Q: An arginine sits at the heart of this site on ribosomal protein L30P from Nitrososphaerota, with several helical residues of a 90-residue minibinder gathered around it. Here are the sequences.

Target: MMSAFIVVNLRGTINQNSSVKTTLAHLHLESRFRATIIPDTPISKGMLQTVKNHVAWTNADSSIIESLITTRGEKSNSIKYDANLAKEDGYTNITDLAKALSEAKINLSSISNLKPSFRLSPPKGGFRKSTRRMYAQGGTLGYNPDLPKLISNMI

Starting binder: MLRVYRKAVRIIMRVIKEAEEEGWTGEQAGNQAYYEVHQLLNKEKVKDLDLRDGMMDTAYYISLNAELVEGMNEEELLEYFIKLLKEYLQ

Co-folded model of the target and the binder:
Amino acid sequence: MMSAFIVVNLRGTINQNSSVKTTLAHLHLESRFRATIIPDTPISKGMLQTVKNHVAWTNADSSIIESLITTRGEKSNSIKYDANLAKEDGYTNITDLAKALSEAKINLSSISNLKPSFRLSPPKGGFRKSTRRMYAQGGTLGYNPDLPKLISNMI
Amino acid sequence: MLRVYRKAVRIIMRVIKEAEEEGWTGEQAGNQAYYEVHQLLNKEKVKDLDLRDGMMDTAYYISLNAELVEGMNEEELLEYFIKLLKEYLQ
């Protein structure tokens, strides 16, 4: 069974080296507080290593993915994603789409009516830990099992 | 939009001054400016999502790296802000 990562850009892209900027663009993380969902594969892990000082990621369960799509899903800059668009994309509802994404049965980029990234707000209450240090060093970056709690304050 | 850009620049200038006075880190200053520009854009009802992202990220970057703009007056900082914003939006 395949699993997925949820990934959030915590540092933005201004004045970054070309390899980081290119990889963030490939991940659709071209702005601070942009989030995406990618499959847990060696290729994805390689891209995450390239950008590890700019993003946080963790295992993506279906409940946080459902929350992301429901609150921040967009078809376009002026059209929010909803249950009717999920039906057009072949899913009974957003819950079923979120489950499929959490199991990496479909890539976020393959969903016709859903933009492949989510625009998050700054976290309510601010950051308690540094966005320039790795999680293992007391910050937020890299593999971060507390990321779902942070995201819940950004939607 | 020039008036809204100037308001964002004034936020950046105030945040940098407050950070220096209160002993904030650059990260704290960057995050504060990002948040306050987000609030400004809501109040001004700016709807262009790419422009909003660009303005917030630019405010974050400048306030995080305040040494880059040391000694700039409001007009100089406005020119720099617009320059960075245009590069972001390319």

How do they meet?

A: That arginine is the target's Arg32, part of a site made mostly of loops and rich in positive charge, which also includes Arg34, Arg119 and Arg132. The binder faces it with helices 2 and 3 and a little of helix 4. All structures and binding effects here are computed, not measured. Each mutant is built on and compared with the template, the best design so far.

Q: What does N31T do to the binder?

A: It is predicted to be harmful. Asn31, on helix 2, hydrogen-bonds to the target's Arg32 and rests against Phe127. The mutant has no reliable pose, perhaps because the shorter, branched threonine cannot reach as the amide does.

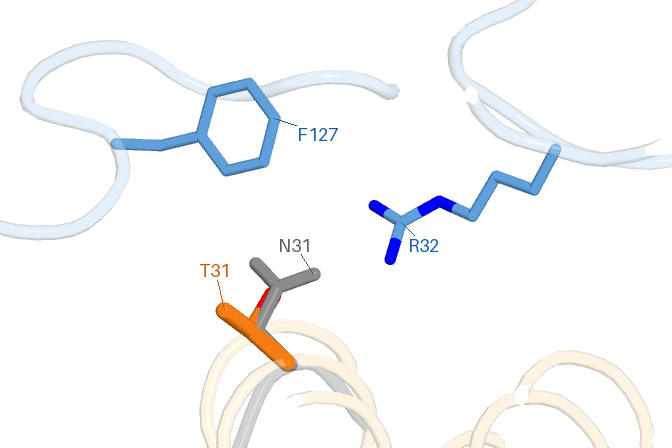
N31T laid onto the template's pose near Arg32 and Phe127, with the old side chain gray, the new one orange and target residues blue. The close-ups each come from a single predicted structure, whose polar contacts are dashed; the text counts only contacts that most of the models share.

Q: And L49M with Y88R?

A: The pair underperforms in silico, with no dependable placement. In the template, Leu49 on helix 3 lies against the target's Asn77 and Arg119, while Tyr88 on helix 4 touches Ile14 and hydrogen-bonds to Ser31. Arginine trades that ring for a positive charge near an already positive surface, though either mutation could be responsible.

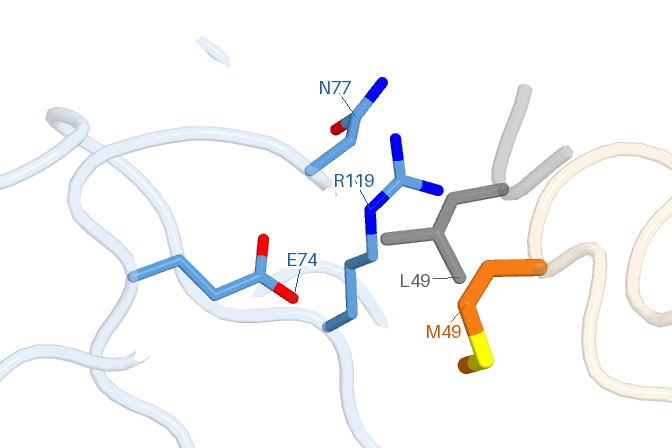
L49M near the target's Glu74, Asn77 and Arg119.

Q: What about L49M alone?

A: It is predicted to be harmless, but no advance, so Leu49 stays. Methionine still touches the target's Arg119, although contact with Asn77 goes, as does a hydrogen bond from binder Asp57 to target Ser31. This points to Y88R as the likelier problem in the pair.

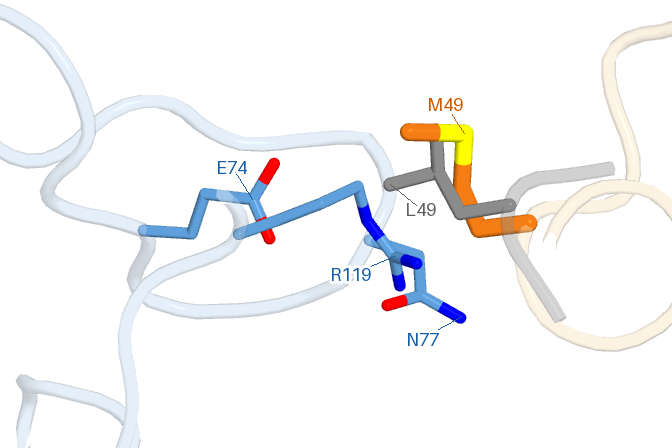
L49M with the target's Glu74, Asn77 and Arg119.

Q: How does E27Y fare?

A: This mutant is less likely to bind, by the model. Glu27, on helix 2, hydrogen-bonds to the target's Ser130 and Thr131, including the latter's backbone, and lies along Arg132. A bulky neutral ring probably cannot stand in for that carboxylate, and the pose becomes uncertain.

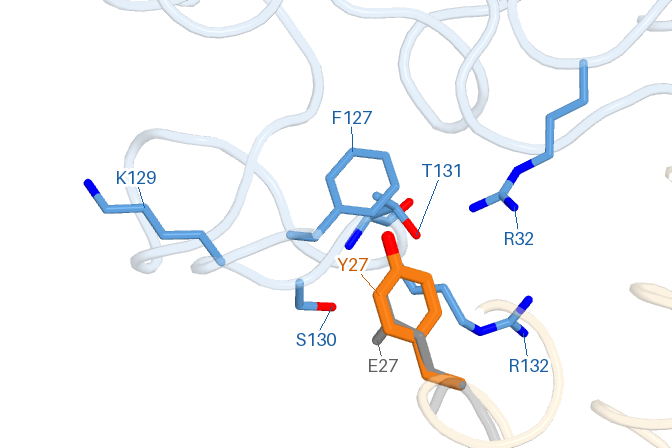
E27Y laid onto the template's pose by the target's Ser130, Thr131 and Arg132.

Q: D57N together with L64I?

A: They underperform in silico and yield no trustworthy pose. On helix 3, Asp57 hydrogen-bonds to the target's Ser31 and the backbone of Arg32, while Leu64 leans on Arg132. Asparagine removes a charge and isoleucine adds branching next to the helix backbone; their effects cannot be separated.

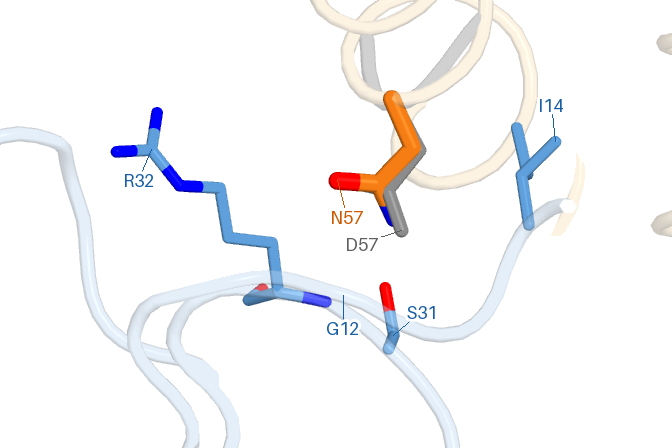
D57N laid onto the template's pose near the target's Ser31 and Arg32.

Q: What happens with L49Q and D53Q?

A: The combination is predicted to be harmful. Asp53, on helix 3, touches the target's Ser31 and forms salt bridges with the strand residues Arg34 and Arg119. Glutamine cannot supply that charge, and at position 49 it makes a nonpolar contact polar. Either could explain why no convincing complex emerges.

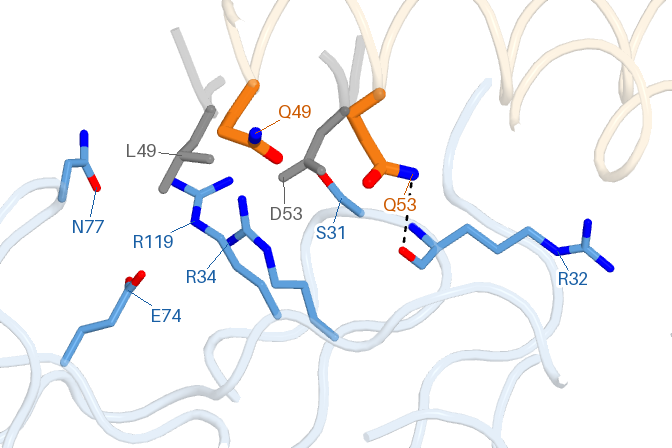
D53Q and L49Q near the target's Ser31, Arg34, Asn77 and Arg119.

Q: N31R with D50E?

A: By the model, this mutant is less likely to bind, and its placement is unclear. Arginine replaces a hydrogen-bond partner of the target's Arg32 with a like charge. Glutamate lengthens Asp50, which forms a salt bridge from helix 3 to the target's Arg119. Both are plausible causes.

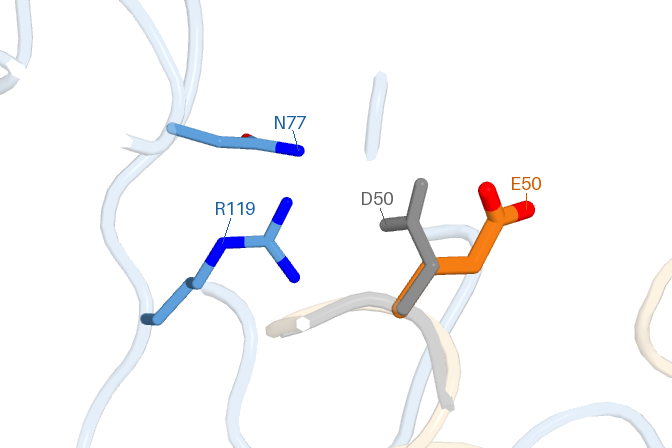
D50E laid onto the template's pose beside the target's Asn77 and Arg119.

Q: And D53E?

A: It underperforms in silico, giving no reliable pose even though the charge is kept. The extra methylene may carry the carboxylate past the spot where it meets both Arg34 and Arg119 of the target.

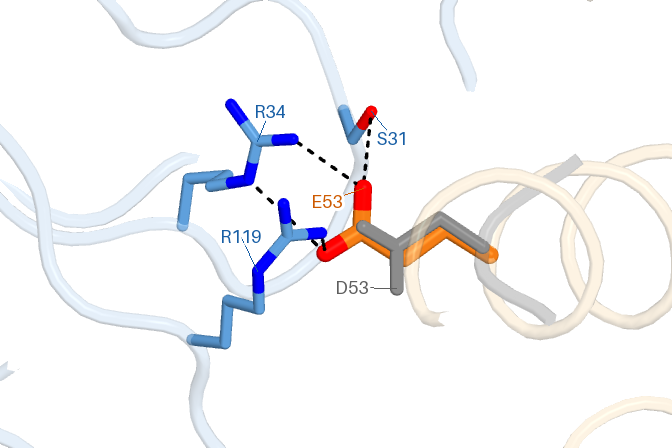
D53E near the target's Ser31, Arg34 and Arg119.

Q: What does H38W do?

A: It makes the binder far more likely to bind, by the model, and this mutant becomes the template. His38, on helix 2, touches only the target's Pro122, whereas tryptophan covers Ser121 as well. Proline rings sit well against aromatic faces, so the broader indole probably buries more of this loop. The gain comes despite binder Asp57 losing its hydrogen bond to target Ser31.

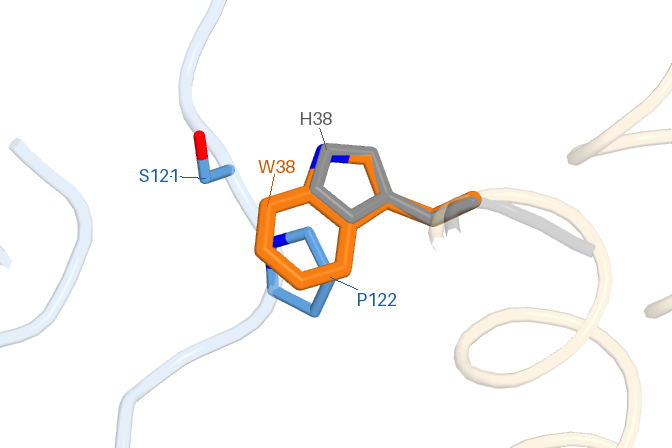
H38W against the target's Ser121 and Pro122.

Q: How about D50E with T58A?

A: The pair underperforms badly in silico. In this template, Asp50 hydrogen-bonds to the target's Asn77 besides pairing with Arg119; glutamate holds neither steadily. Position 58, on helix 3, only grazes the target's Ile14 with either side chain. Elsewhere, binder Asp53 gains a hydrogen bond to Ser31, but Asp57 leaves Arg32 and Tyr88 leaves Ile14. The lost salt bridge makes D50E a suspect, without clearing T58A.

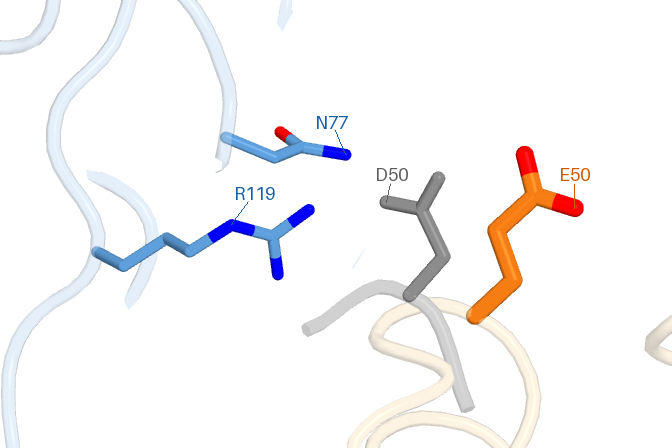
D50E beside the target's Asn77 and Arg119.

Q: E27Y combined with D53S?

A: That is predicted to be very harmful. It removes both the carboxylate facing the target's Ser130 and Thr131 and the one bridging Arg34 and Arg119, and no credible pose remains. E27Y is unfavorable by itself on the starting design, so serine's share is unknown.

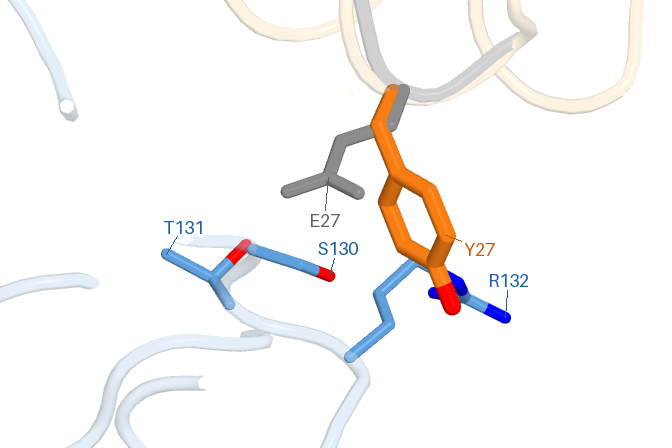
E27Y laid onto the template's pose near the target's Ser130, Thr131 and Arg132.

Q: And E27D?

A: It outperforms the template in silico and is carried forward. Aspartate gives up the hydrogen bond to the target's Ser130 but keeps those to Thr131, and nestles against both residues and Arg132. Binder Tyr60 also gains contact with target Arg11. A shorter, less flexible acid may hold the loop more snugly.

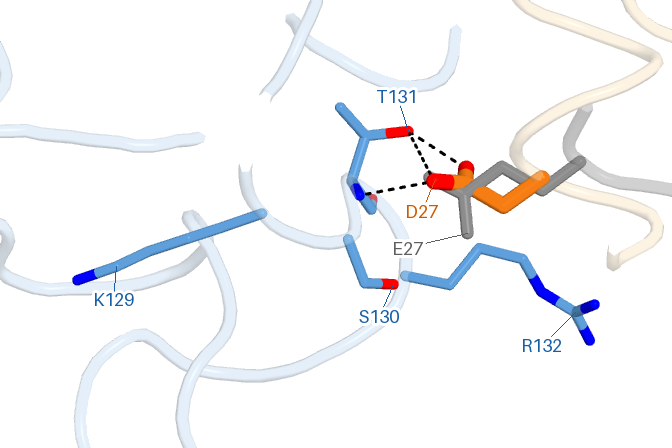
E27D by the target's Ser130, Thr131 and Arg132.

Q: What comes of Y34H with Y88F?

A: Together they are predicted to be helpful, and both enter the template. On helix 2, Tyr34 lies against the target's Arg32, Phe33 and Pro122; histidine lets go of Pro122, keeps the others and adds a hydrogen bond to Arg32. Phe88 lacks the hydroxyl that bonded to the target's Ser31, yet still touches it and Ile14. Binder Met56 now meets Pro122, and Asp57 presses against Ser31. Neither mutation can be credited separately.

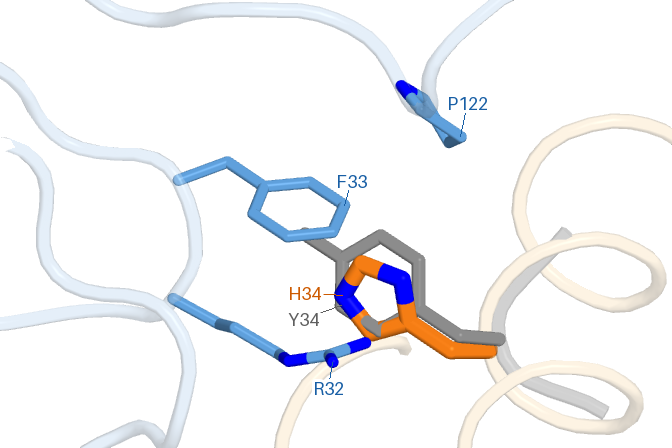
Y34H near the target's Arg32, Phe33 and Pro122.

Q: What about D57V?

A: The mutant is far less likely to bind, by the model, and has no settled pose. A valine side chain cannot accept Asp57's hydrogen bond from the backbone of the target's Arg32, so it probably leaves a polar group covered and unpartnered.

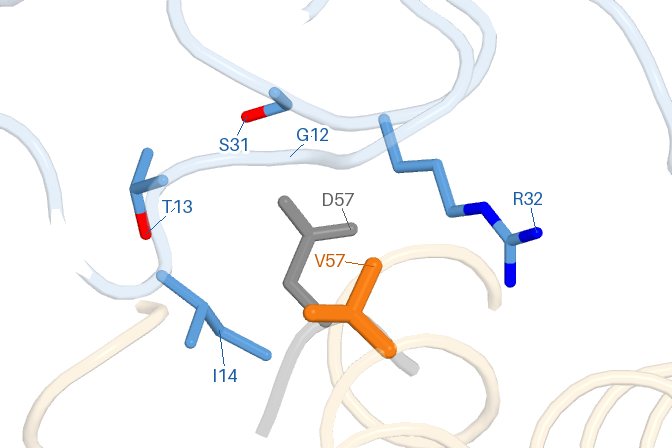
D57V near the target's Ile14, Ser31 and Arg32.

Q: D27L with W38F?

A: These underperform severely in silico, and the binder's position becomes uncertain. Leucine cannot make Asp27's hydrogen bonds to the target's Thr131, and phenylalanine offers Ser121 and Pro122 a smaller ring. Both may contribute.

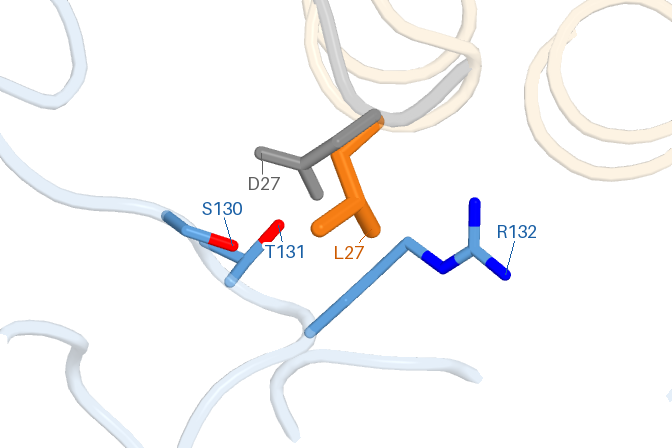
D27L laid onto the template's pose by the target's Ser130, Thr131 and Arg132.

Q: And D53L with D57S?

A: The pair is predicted to be very harmful, with no believable complex. Leucine cannot form salt bridges with the target's Arg34 and Arg119, and serine may be too short to reach the Arg32 backbone. This fits the other substitutions at these positions, without showing which matters more.

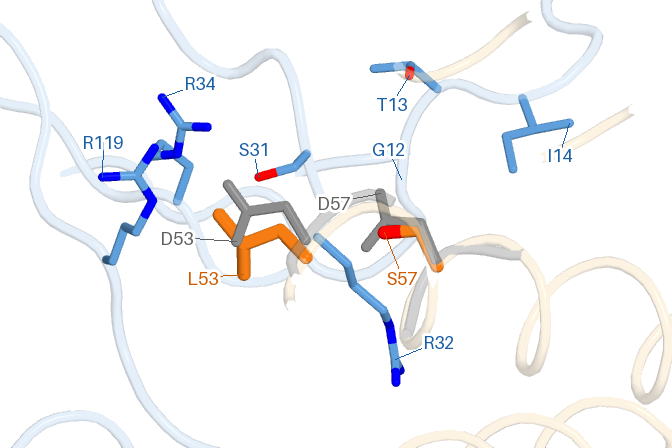
D53L and D57S laid onto the template's pose near the target's Ser31, Arg32, Arg34 and Arg119.

Q: How does D27Y with W38F fare?

A: Binding is far less likely, by the model. Tyr27 touches only the target's Arg132, with the hydrogen bonds to Thr131 gone, and binder His34 loses its bond to Arg32. Phe38 still meets Ser121 and Pro122. The lost contacts point toward position 27, though the smaller ring at 38 may cost something too.

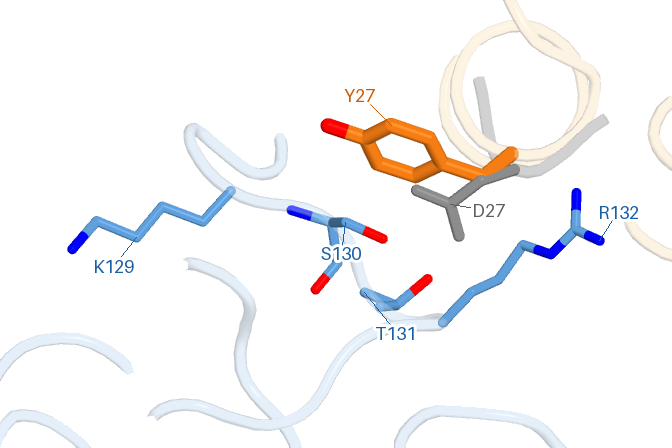
D27Y near the target's Ser130, Thr131 and Arg132.

Q: What about Q28E with T58V?

A: This mutant outperforms the template in silico and replaces it. Where Thr58 only brushes the target's Ile14, valine settles against it, with a methyl in place of the hydroxyl to suit a nonpolar neighbor. Binder Met56 loses contact with Pro122. Position 28, on helix 2, makes no lasting target contact before or after, although its new negative charge might favor this positive site from a distance. The credit cannot be divided.

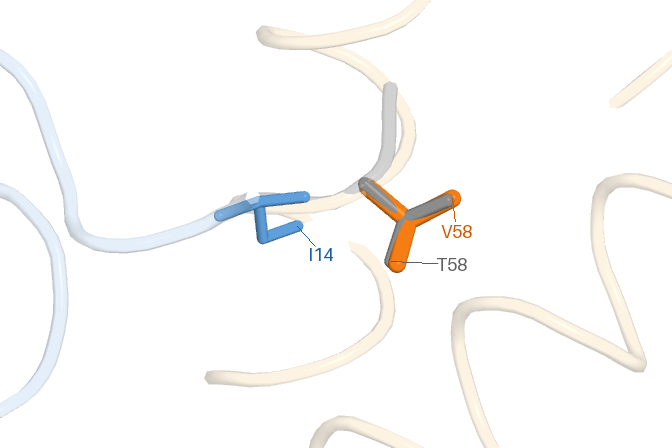
T58V beside the target's Ile14.

Q: Which design comes out best overall?

A: That last mutant, which carries E27D, Q28E, Y34H, H38W, T58V and Y88F. It is far more likely to bind than the starting design, by the model, and its interface is predicted with confidence.

Final binder: MLRVYRKAVRIIMRVIKEAEEEGWTGDEAGNQAHYEVWQLLNKEKVKDLDLRDGMMDVAYYISLNAELVEGMNEEELLEYFIKLLKEFLQ

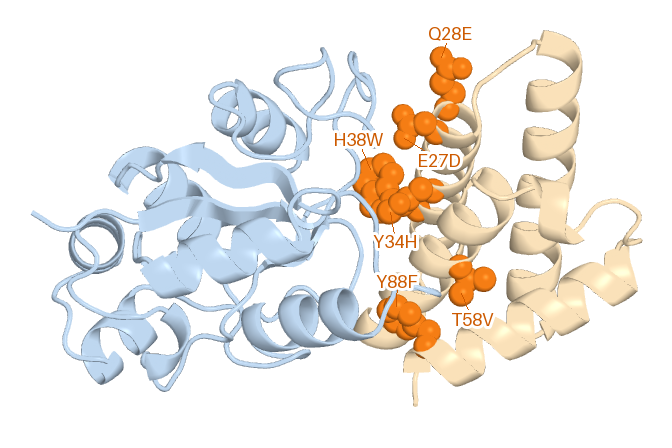
The final complex, with the target pale blue, the binder pale orange and side chains that differ from the start as orange spheres.

Q: So what does this target want from a binder?

A: The predictions favor short acids in precise places: binder Asp27 at the target's Thr131, Asp53 at Arg34 and Arg119, Asp57 at the Arg32 backbone and, on less direct evidence, Asp50 at Asn77 and Arg119. Length matters as well as charge, since aspartate is preferred to glutamate at both 27 and 53. Binder Asn31 and His34 supply hydrogen bonds to Arg32.

Around these polar contacts, the predictions favor a broad aromatic, Trp38, over the target's Ser121 and Pro122, and are consistent with nonpolar Val58 and Phe88 against Ile14. Position 49 accepts leucine or methionine. Binder Tyr35 on Pro122, Tyr60 on Arg11 and Arg32, Tyr61 on Ile14 and Asn15, and Leu64 on Arg132 complete the interface, though none is varied alone.

The changes to avoid, going by the predictions, are removing the acids at 27, 53 or 57, lengthening Asp53, putting threonine at 31 and, more tentatively, lengthening Asp50 or adding arginine opposite this arginine-rich surface.